User: The target is a DUF4911 domain-containing protein from Chitinophagaceae.

Target sequence: MQSANKPATTSSHTIPMDVLLDIIRILFNNSLHWQVEGINEQEGTLLVQITHHQGNPKHQKALQNIIGILGDYNYYVKGTPQNEAIDY

Starting antibody Fv, numbered sequentially along each chain: VH: EVQLVQSGAEVKKPGSSVKVSCKASGYTKLYDRLSWVRQAPGQGLEWMGVIVTMVGTTNYAQKFQGRVTITADESTSTAYMELSSLRSEDTAVYYCARAAYFRSGQLAYWGQGTLVTVSS VL: NFMLTQPHSVSESPGKTVTISCTRSSGSIEGYPVQWYQQRPGSAPTTVIYEDDKRPSGVPDRFSGSIDSSSNSASLTISGLKTEDEADYYCQSYDYSVRGVVFGGGTKLTVL

Predicted complex (target, then binder):
Amino acid sequence: MQSANKPATTSSHTIPMDVLLDIIRILFNNSLHWQVEGINEQEGTLLVQITHHQGNPKHQKALQNIIGILGDYNYYVKGTPQNEAIDY
Amino acid sequence: EVQLVQSGAEVKKPGSSVKVSCKASGYTKLYDRLSWVRQAPGQGLEWMGVIVTMVGTTNYAQKFQGRVTITADESTSTAYMELSSLRSEDTAVYYCARAAYFRSGQLAYWGQGTLVTVSS
Amino acid sequence: NFMLTQPHSVSESPGKTVTISCTRSSGSIEGYPVQWYQQRPGSAPTTVIYEDDKRPSGVPDRFSGSIDSSSNSASLTISGLKTEDEADYYCQSYDYSVRGVVFGGGTKLTVL
Repeated sequence: MQSANKPATTSSHTIPMDVLLDIIRILFNNSLHWQVEGINEQEGTLLVQITHHQGNPKHQKALQNIIGILGDYNYYVKGTPQNEAIDY
Repeated sequence: EVQLVQSGAEVKKPGSSVKVSCKASGYTKLYDRLSWVRQAPGQGLEWMGVIVTMVGTTNYAQKFQGRVTITADESTSTAYMELSSLRSEDTAVYYCARAAYFRSGQLAYWGQGTLVTVSS
Repeated sequence: NFMLTQPHSVSESPGKTVTISCTRSSGSIEGYPVQWYQQRPGSAPTTVIYEDDKRPSGVPDRFSGSIDSSSNSASLTISGLKTEDEADYYCQSYDYSVRGVVFGGGTKLTVL
């Protein structure tokens, strides 16, 4: 159970399939609640809602790590030159 | 499981270049992040740069920008680090290290190291 | 860019406990999970702690990691010291502003 006396906050994230396993590992290992809210097969992404407790430092750090992974993915993978603008 | 095997030791003259290889065996993930890290004798670890091997995108530490080139050949599962304009202070053991799949900065697997000696 | 500062050397007797600090110079130590590597002479580094406090399989539970936000530092603690623990230890973090790996300067642990 991830309930605490602190408020729970829900945020939505677009997660590329390419980093899904890494992100799910973080969610699982830190006991964050998450739910798939949509699938974009053309873009190869999932829309995932993540619920965290603001007073839980493990949740806050896990979410920061997930956001960092998505930022690095965008930089290294989606930031490729425009002549490679085929989305998978 | 994952093994990183590097090319053998090299002796180089100042002003020349060196190219060290790092061959991965075992299973690799689609967007593996492979770093190069060096260690001068008696000194600490120094990160040089990273490549995302399937895409070829690189990022270099500012100290090495302009002298280092990191490449990968996906067909042979081999990455390369080339350091140009060598000086005696580039004498070091050079490691390749694979980050855990797309987690920033974690270096989970290391090659055995390649000694590069730069001397007149 | 930030630096990670470690003591140059520490020593302690077998069976005792040692703590190696890793202090971040700017920005929060909580900004990225901290890893710890052990390096024996002539060998590549190996992970003893990842994600602040987790041990890889095969690392004894006498190795532990912690974070102290008030001192902006991470710590590696080795209890029940053995002579085989004599090695260099490096902390490591990541700088998202330049997307670069940052190592601490390293600590030589001597077991006397």

The structures and their effects on binding are all computed, and none has been tested experimentally.

Evaluate the effect of VH R33G on affinity for the target.

Reply: Predicted affinity decreases sharply. In CDR-H1, R33 forms a salt bridge with target D72 and packs against target Y76. Glycine removes the whole side chain and may also loosen the loop, though this design has no reliable pose to inspect. The starting design remains the reference.

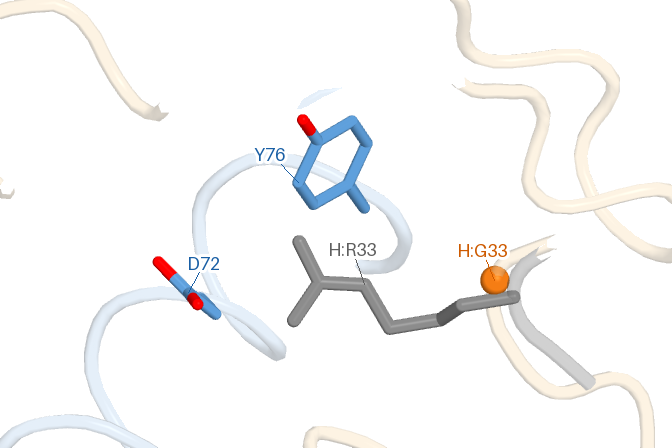
VH R33G overlaid on the reference pose near target D72 and Y76, with the old side chain gray, the new orange and target residues blue. In every panel, a dashed line is a polar contact in that particular model; the discussion ignores those that don't recur across predictions.

User: Does VL Y94K/Y96L favour binding or disfavour it?

Reply: It strongly disfavours predicted binding. In CDR-L3, Y94 hydrogen-bonds to target D72 and rests against it, while Y96 covers target G68. The rings may supply a fit that lysine and leucine cannot, but the design cannot be placed with confidence, and neither mutation can be blamed alone.

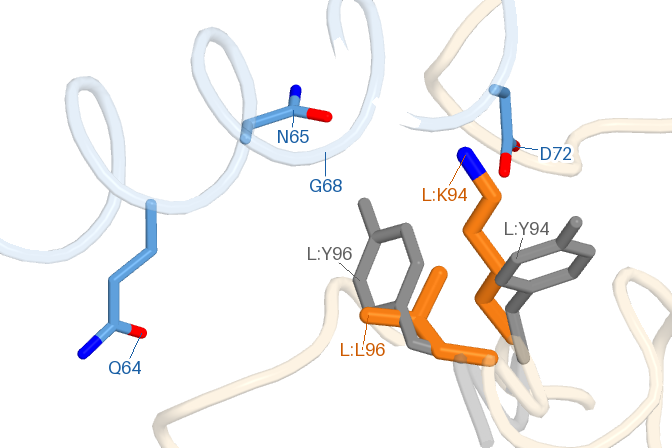
VL Y94K/Y96L overlaid on the reference pose near target Q64, N65, G68 and D72.

User: What's VL P33Y likely to do to binding?

Reply: Likely enhance it, so this design becomes the reference. The CDR-L1 tyrosine keeps proline's packing against target K61 and N65 and adds a hydrogen bond to target N30, suggesting that its reach and polar tip help. Neighbouring VL Y32 also engages target K61 and N65, and VH F102 meets target Y76.

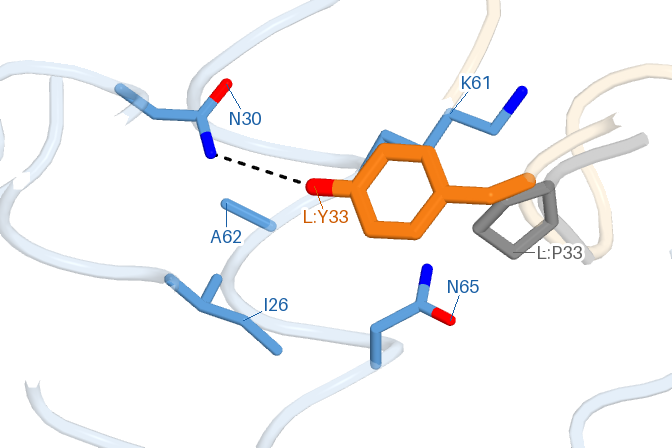
VL P33Y with target N30, K61 and N65.

User: Evaluate VH K29R/V55K together with VL K54E.

Reply: Predicted affinity increases, and all three carry forward. VH R29 keeps the salt bridge to target D22 and adds a hydrogen bond to the target's D18 backbone. Where VH V55 grazed target Y76, lysine lies against target V77 and bonds to its backbone. VL K54E removes a positive charge near target K58, plausibly easing repulsion, though the glutamate only brushes target N29. Any of these could contribute.

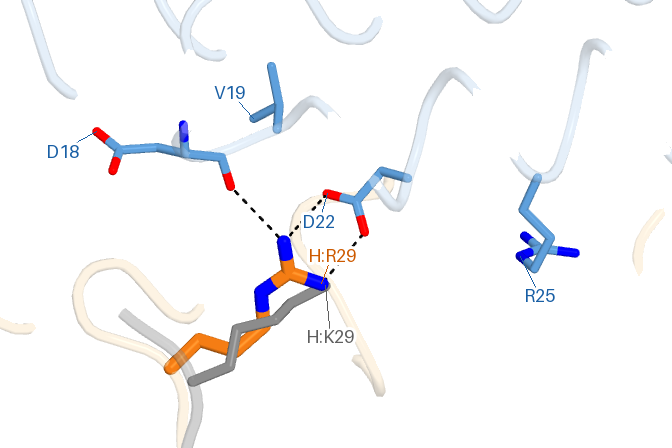
VH K29R with target D18 and D22.

User: Does VL Y33Q/Y94F favour binding or disfavour it?

Reply: It heavily disfavours binding in the model. VL Q33 loses tyrosine's contacts with target N30 and K61 and hardly reaches N65. VL F94 lacks the hydroxyl that bonded to target D72 and makes no stable contact. The VL E30 salt bridge to target K61 also goes. Either tyrosine, or both, may account for the drop.

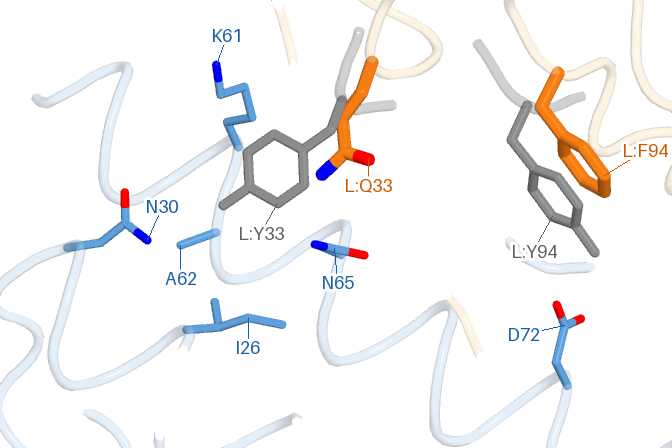
VL Y33Q/Y94F with target N30, K61, N65 and D72.

User: What's VH F102Y with VL G31Y/D53S likely to do?

Reply: Likely diminish binding. In CDR-H3, F102 sits among target V19, D72, Y73 and V77, a largely nonpolar patch that may accommodate a hydroxyl poorly. The pose shifts, and the tyrosine meets target L21 instead. VL Y31 gains a hydrogen bond to target Q60, but VL S53 gives up the salt bridge to target K58.

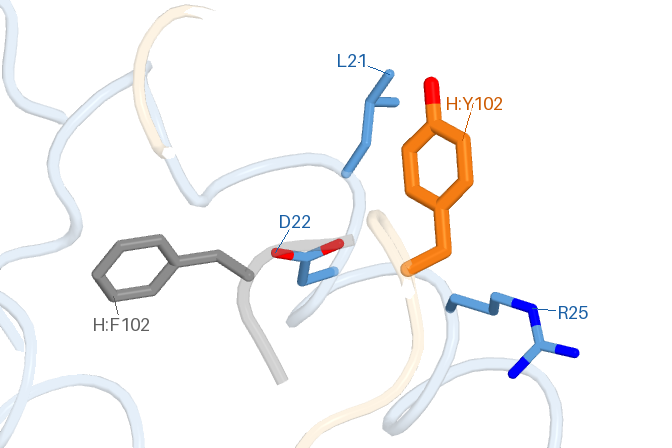
VH F102Y near target L21, D22 and R25, with the reference overlaid on the new pose.

User: Evaluate the effect of VH R103Q with VL Y32L.

Reply: No discernible effect on affinity is predicted, so the reference stands. VH Q103 removes a positive charge beside target R25, packs against target I69 and bonds through its backbone to target D22. VL L32 keeps the backbone bond to target K61 but loses packing against N65, and VL E30 loses its salt bridge. Gains and losses may cancel.

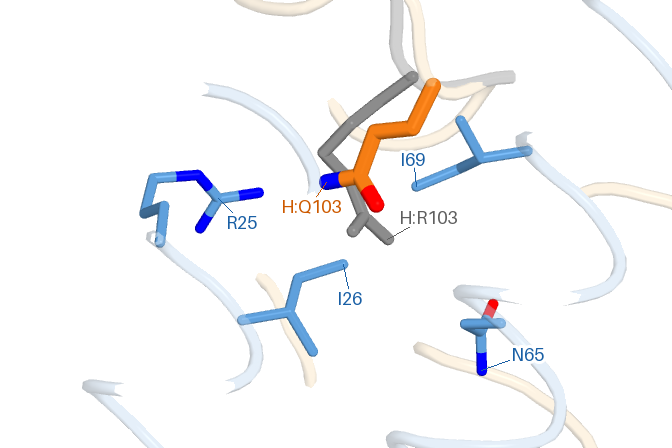
VH R103Q with target R25 and I69.

User: Does VH T57Y with VL Y33T/R99F favour binding or disfavour it?

Reply: It is predicted to disfavour it greatly. In the reference, VH T57 bonds to the backbone of target Y76, VL Y33 bonds to target N30, and VL R99 pairs with target D72 while lying against Y75 and Y76. All these polar contacts are at risk, but without a dependable pose the decisive loss is unclear.

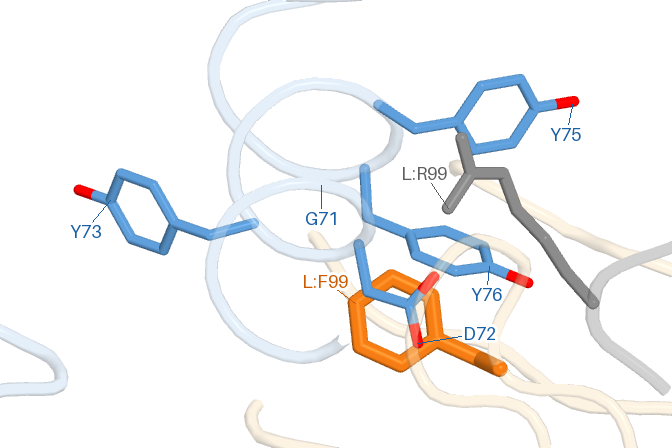
VL R99F overlaid on the reference pose near target D72, Y75 and Y76.

User: What's VH N59F with VL E30D likely to do?

Reply: Likely diminish binding. In CDR-H2, F59 touches target Y75 and Y76 but cannot make asparagine's hydrogen bond to Y76. VL D30 keeps glutamate's charge yet loses the salt bridge to target K61, probably because it is one carbon shorter. The added packing apparently does not make up for these losses.

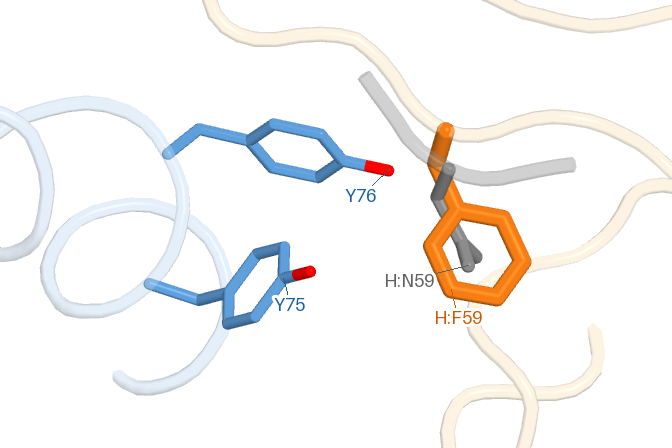
VH N59F with target Y75 and Y76.

User: Evaluate the effect of VH R33Y/Y101G.

Reply: Predicted affinity increases, making this the reference. VH Y33 still packs against target Y76 but gives up the salt bridge to D72. VH G101 loses tyrosine's contacts with target R25 and only skims D22. These lost contacts do not explain the gain. Glycine might let CDR-H3 settle more comfortably, but that is conjecture.

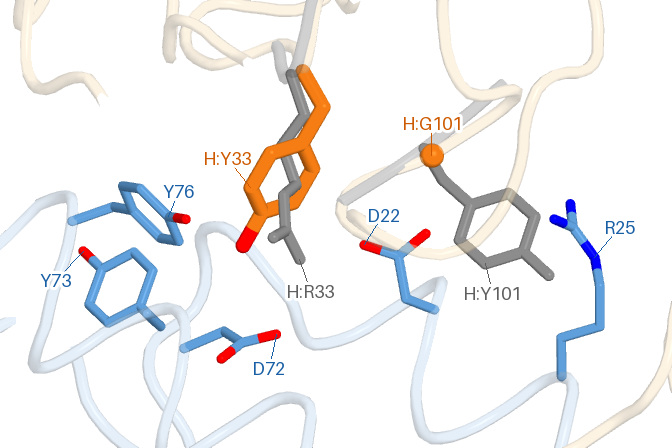
VH R33Y/Y101G with target D22, R25, D72 and Y76.

User: Does VH Y31K favour binding or disfavour it?

Reply: Neither, the prediction suggests, and the reference keeps tyrosine. Its packing against target D18 and V77 disappears, as do the bonds from VH R29 to target D18 and D22. Meanwhile VH Y33 bonds to the backbone of target Y73, and VH F102 reaches target D18, which may compensate.

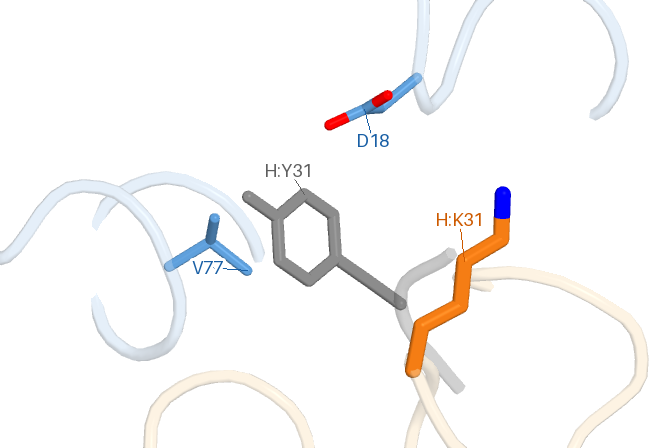
VH Y31K with target D18 and V77.

User: What's VL Y33L/R99P likely to do to binding?

Reply: Likely diminish it severely. VL L33 still rests against target K61 and N65 but cannot bond to N30. VL P99 retains contact with target Y75 while losing Y76 and the D72 salt bridge. The pose moves, and VH F102 loses its backbone bond to target D22. Nonpolar packing seems a poor substitute at one or both positions.

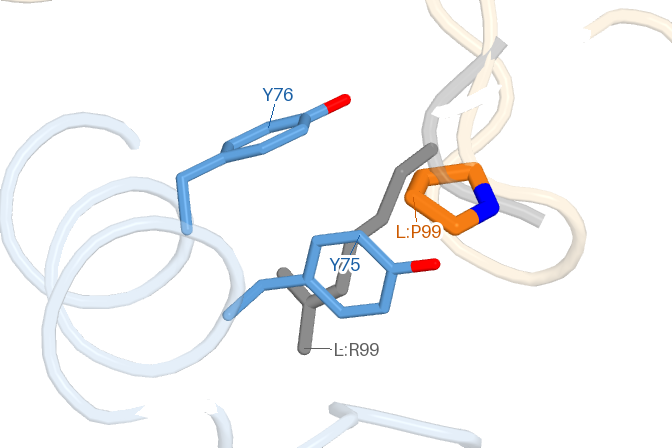
VL R99P near target Y75 and Y76, with the reference overlaid on the new pose.

User: Evaluate the effect of VH Y33R/S104I.

Reply: Predicted affinity increases, and both mutations join the reference. Restoring VH R33 trades packing against target Y76 for the D72 salt bridge. VH I104 gives up serine's hydrogen bond to target D72 and lies along the target helix at N65, G68 and I69. Glycine leaves room on a helix surface that isoleucine plausibly fills, although its contribution cannot be separated from arginine's.

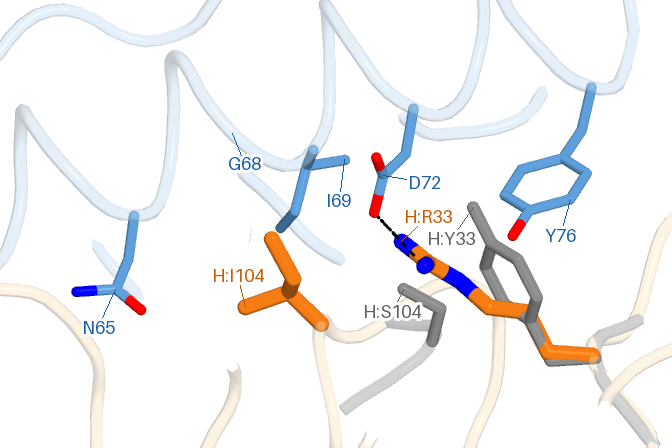
VH Y33R/S104I near target N65, G68, I69 and D72, with the previous reference overlaid on the new pose.

User: Does VH Y31K/I104V with VL Y33L favour binding or disfavour it?

Reply: It markedly disfavours modelled binding. The smaller VH V104 reaches only target G68, and VL L33 loses the hydrogen bonds to target N30 and N65. VH K31 bonds to the backbone of target D18, but the pose shifts and more CDR-L1 contacts break. Since VH Y31K alone was about neutral earlier, the other mutations are the likelier causes.

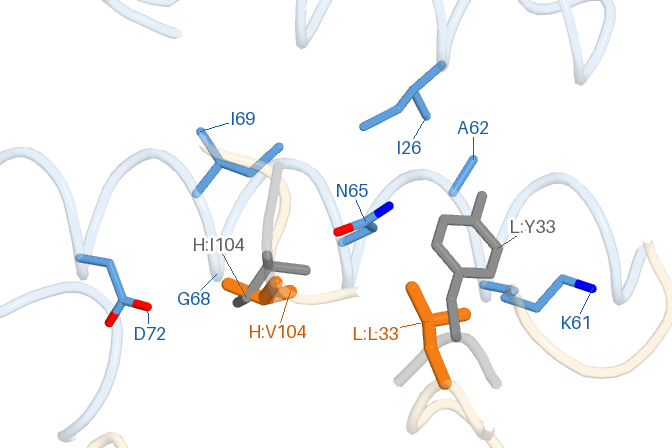
VL Y33L and VH I104V with target K61, N65, G68 and I69.

User: What's VH R33Y/F102I/R103N likely to do?

Reply: Likely diminish binding. VH Y33 again exchanges the target D72 salt bridge for packing against Y76. VH I102 keeps target V19 but loses Y73, Y76 and V77, perhaps for want of a broad ring. VH N103 removes the like charge near target R25 and touches I69, while VH I104 slips off target N65 and G68.

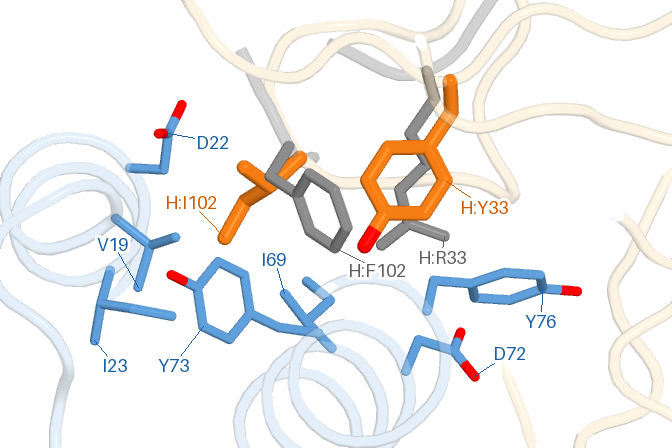
VH R33Y/F102I with target V19, D22, D72, Y73 and Y76.

User: Evaluate VH F102Y together with VL G31S/Y96N.

Reply: Predicted affinity decreases. VH Y102 holds target V19 and Y73 but loses D72, Y76 and V77. VL S31 lacks glycine's backbone bond to target N65, and VL N96 gives up the ring's packing against target G68, E84 and A85. Tyrosine again seems to fit VH 102 less well, though other mutations accompany it both times.

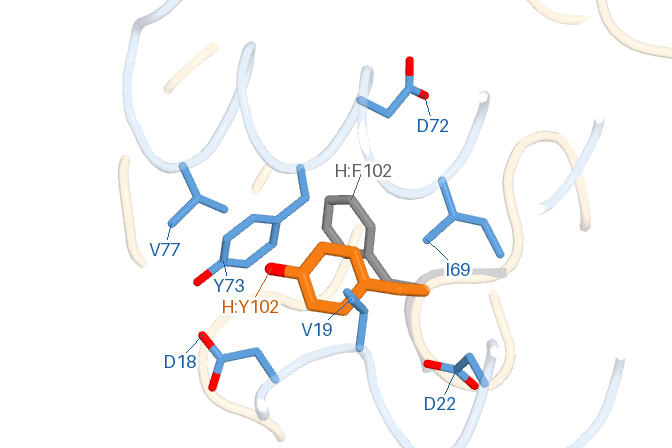
VH F102Y with target V19, D22, Y73 and V77.

User: Does VL D52V/D53N favour binding or disfavour it?

Reply: It strongly disfavours predicted binding. These CDR-L2 aspartates form salt bridges with target K61 and K58, respectively. Valine keeps only the packing against K61, and asparagine has no lasting contact. Backbone bonds from CDR-L1 to target K61 and N65 also vanish. This lysine-bearing stretch of helix appears to need negative charge opposite it.

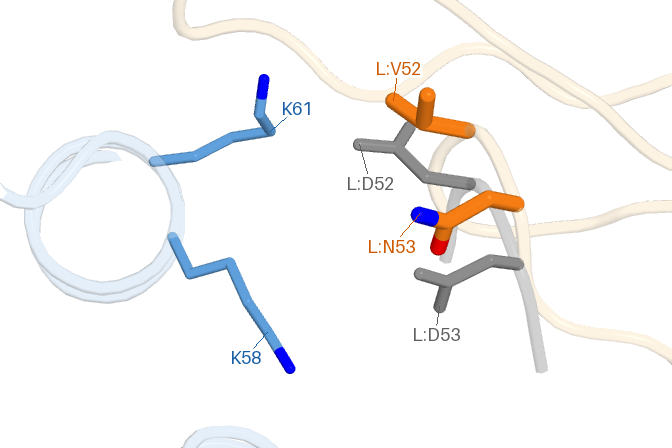
VL D52V/D53N with target K58 and K61.

User: What's VH G101S/I104K likely to do to binding?

Reply: Likely diminish it greatly. VH S101, like glycine, only brushes target D22. VH K104 loses isoleucine's packing against target N65, G68 and I69 and finds no stable partner, while CDR-L1 loses backbone bonds to the same helix. The contacts point to lysine as the larger problem, although serine could also restrict the loop.

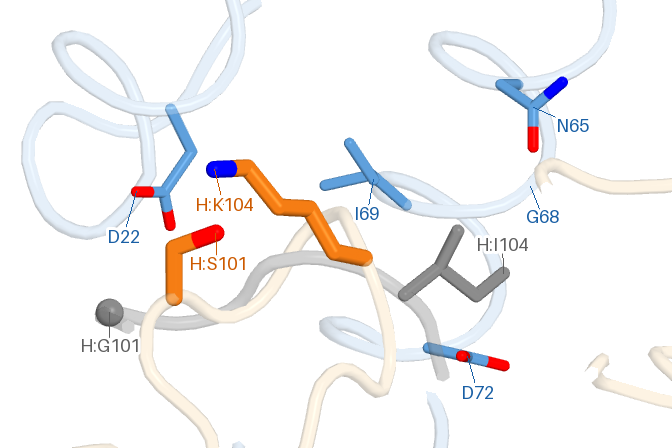
VH G101S/I104K with target D22, N65, G68 and I69.

User: Which design comes out best overall?

Reply: The reference established by VH Y33R/S104I, which has a confidently modelled interface and is predicted to bind far better than the start. Its net mutations are VH K29R/V55K/Y101G/S104I and VL P33Y/K54E.

Final sequence: VH: EVQLVQSGAEVKKPGSSVKVSCKASGYTRLYDRLSWVRQAPGQGLEWMGVIVTMKGTTNYAQKFQGRVTITADESTSTAYMELSSLRSEDTAVYYCARAAGFRIGQLAYWGQGTLVTVSS VL: NFMLTQPHSVSESPGKTVTISCTRSSGSIEGYYVQWYQQRPGSAPTTVIYEDDERPSGVPDRFSGSIDSSSNSASLTISGLKTEDEADYYCQSYDYSVRGVVFGGGTKLTVL

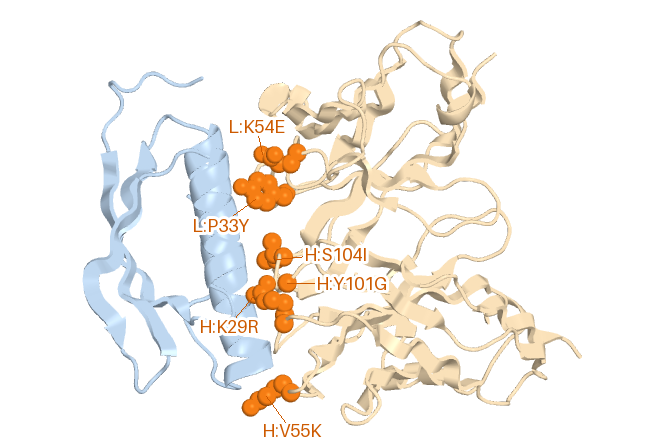
The final complex, with the target pale blue, the binder pale orange and side chains that differ from the start as orange spheres.

User: What does this target want from a binder?

Reply: The predictions favour nonpolar packing from CDR-H3: phenylalanine at VH 102 against target V19, Y73, Y76 and V77, and isoleucine at VH 104 over target G68 and I69. Around target D72 they favour positive charges and hydrogen-bond donors, supplied by VH R33, VL R99 and VL Y94, although tyrosine can serve at VH 33. CDR-H2 surrounds target Y76, with hydrogen bonds from VH T57 and N59.

Opposite target K58 and K61, they favour acids at VL 30, 52 and 53, with glutamate's reach at 30. Tyrosine suits VL 33, where it both packs and bonds to target N30.

They argue against glycine at VH 33, neutralising the CDR-L2 aspartates, replacing the tyrosines at VL 33, 94 and 96, adding a hydroxyl at VH 102, and shortening or charging VH 104. Most of these preferences come from combined mutations, so each position's share remains an inference.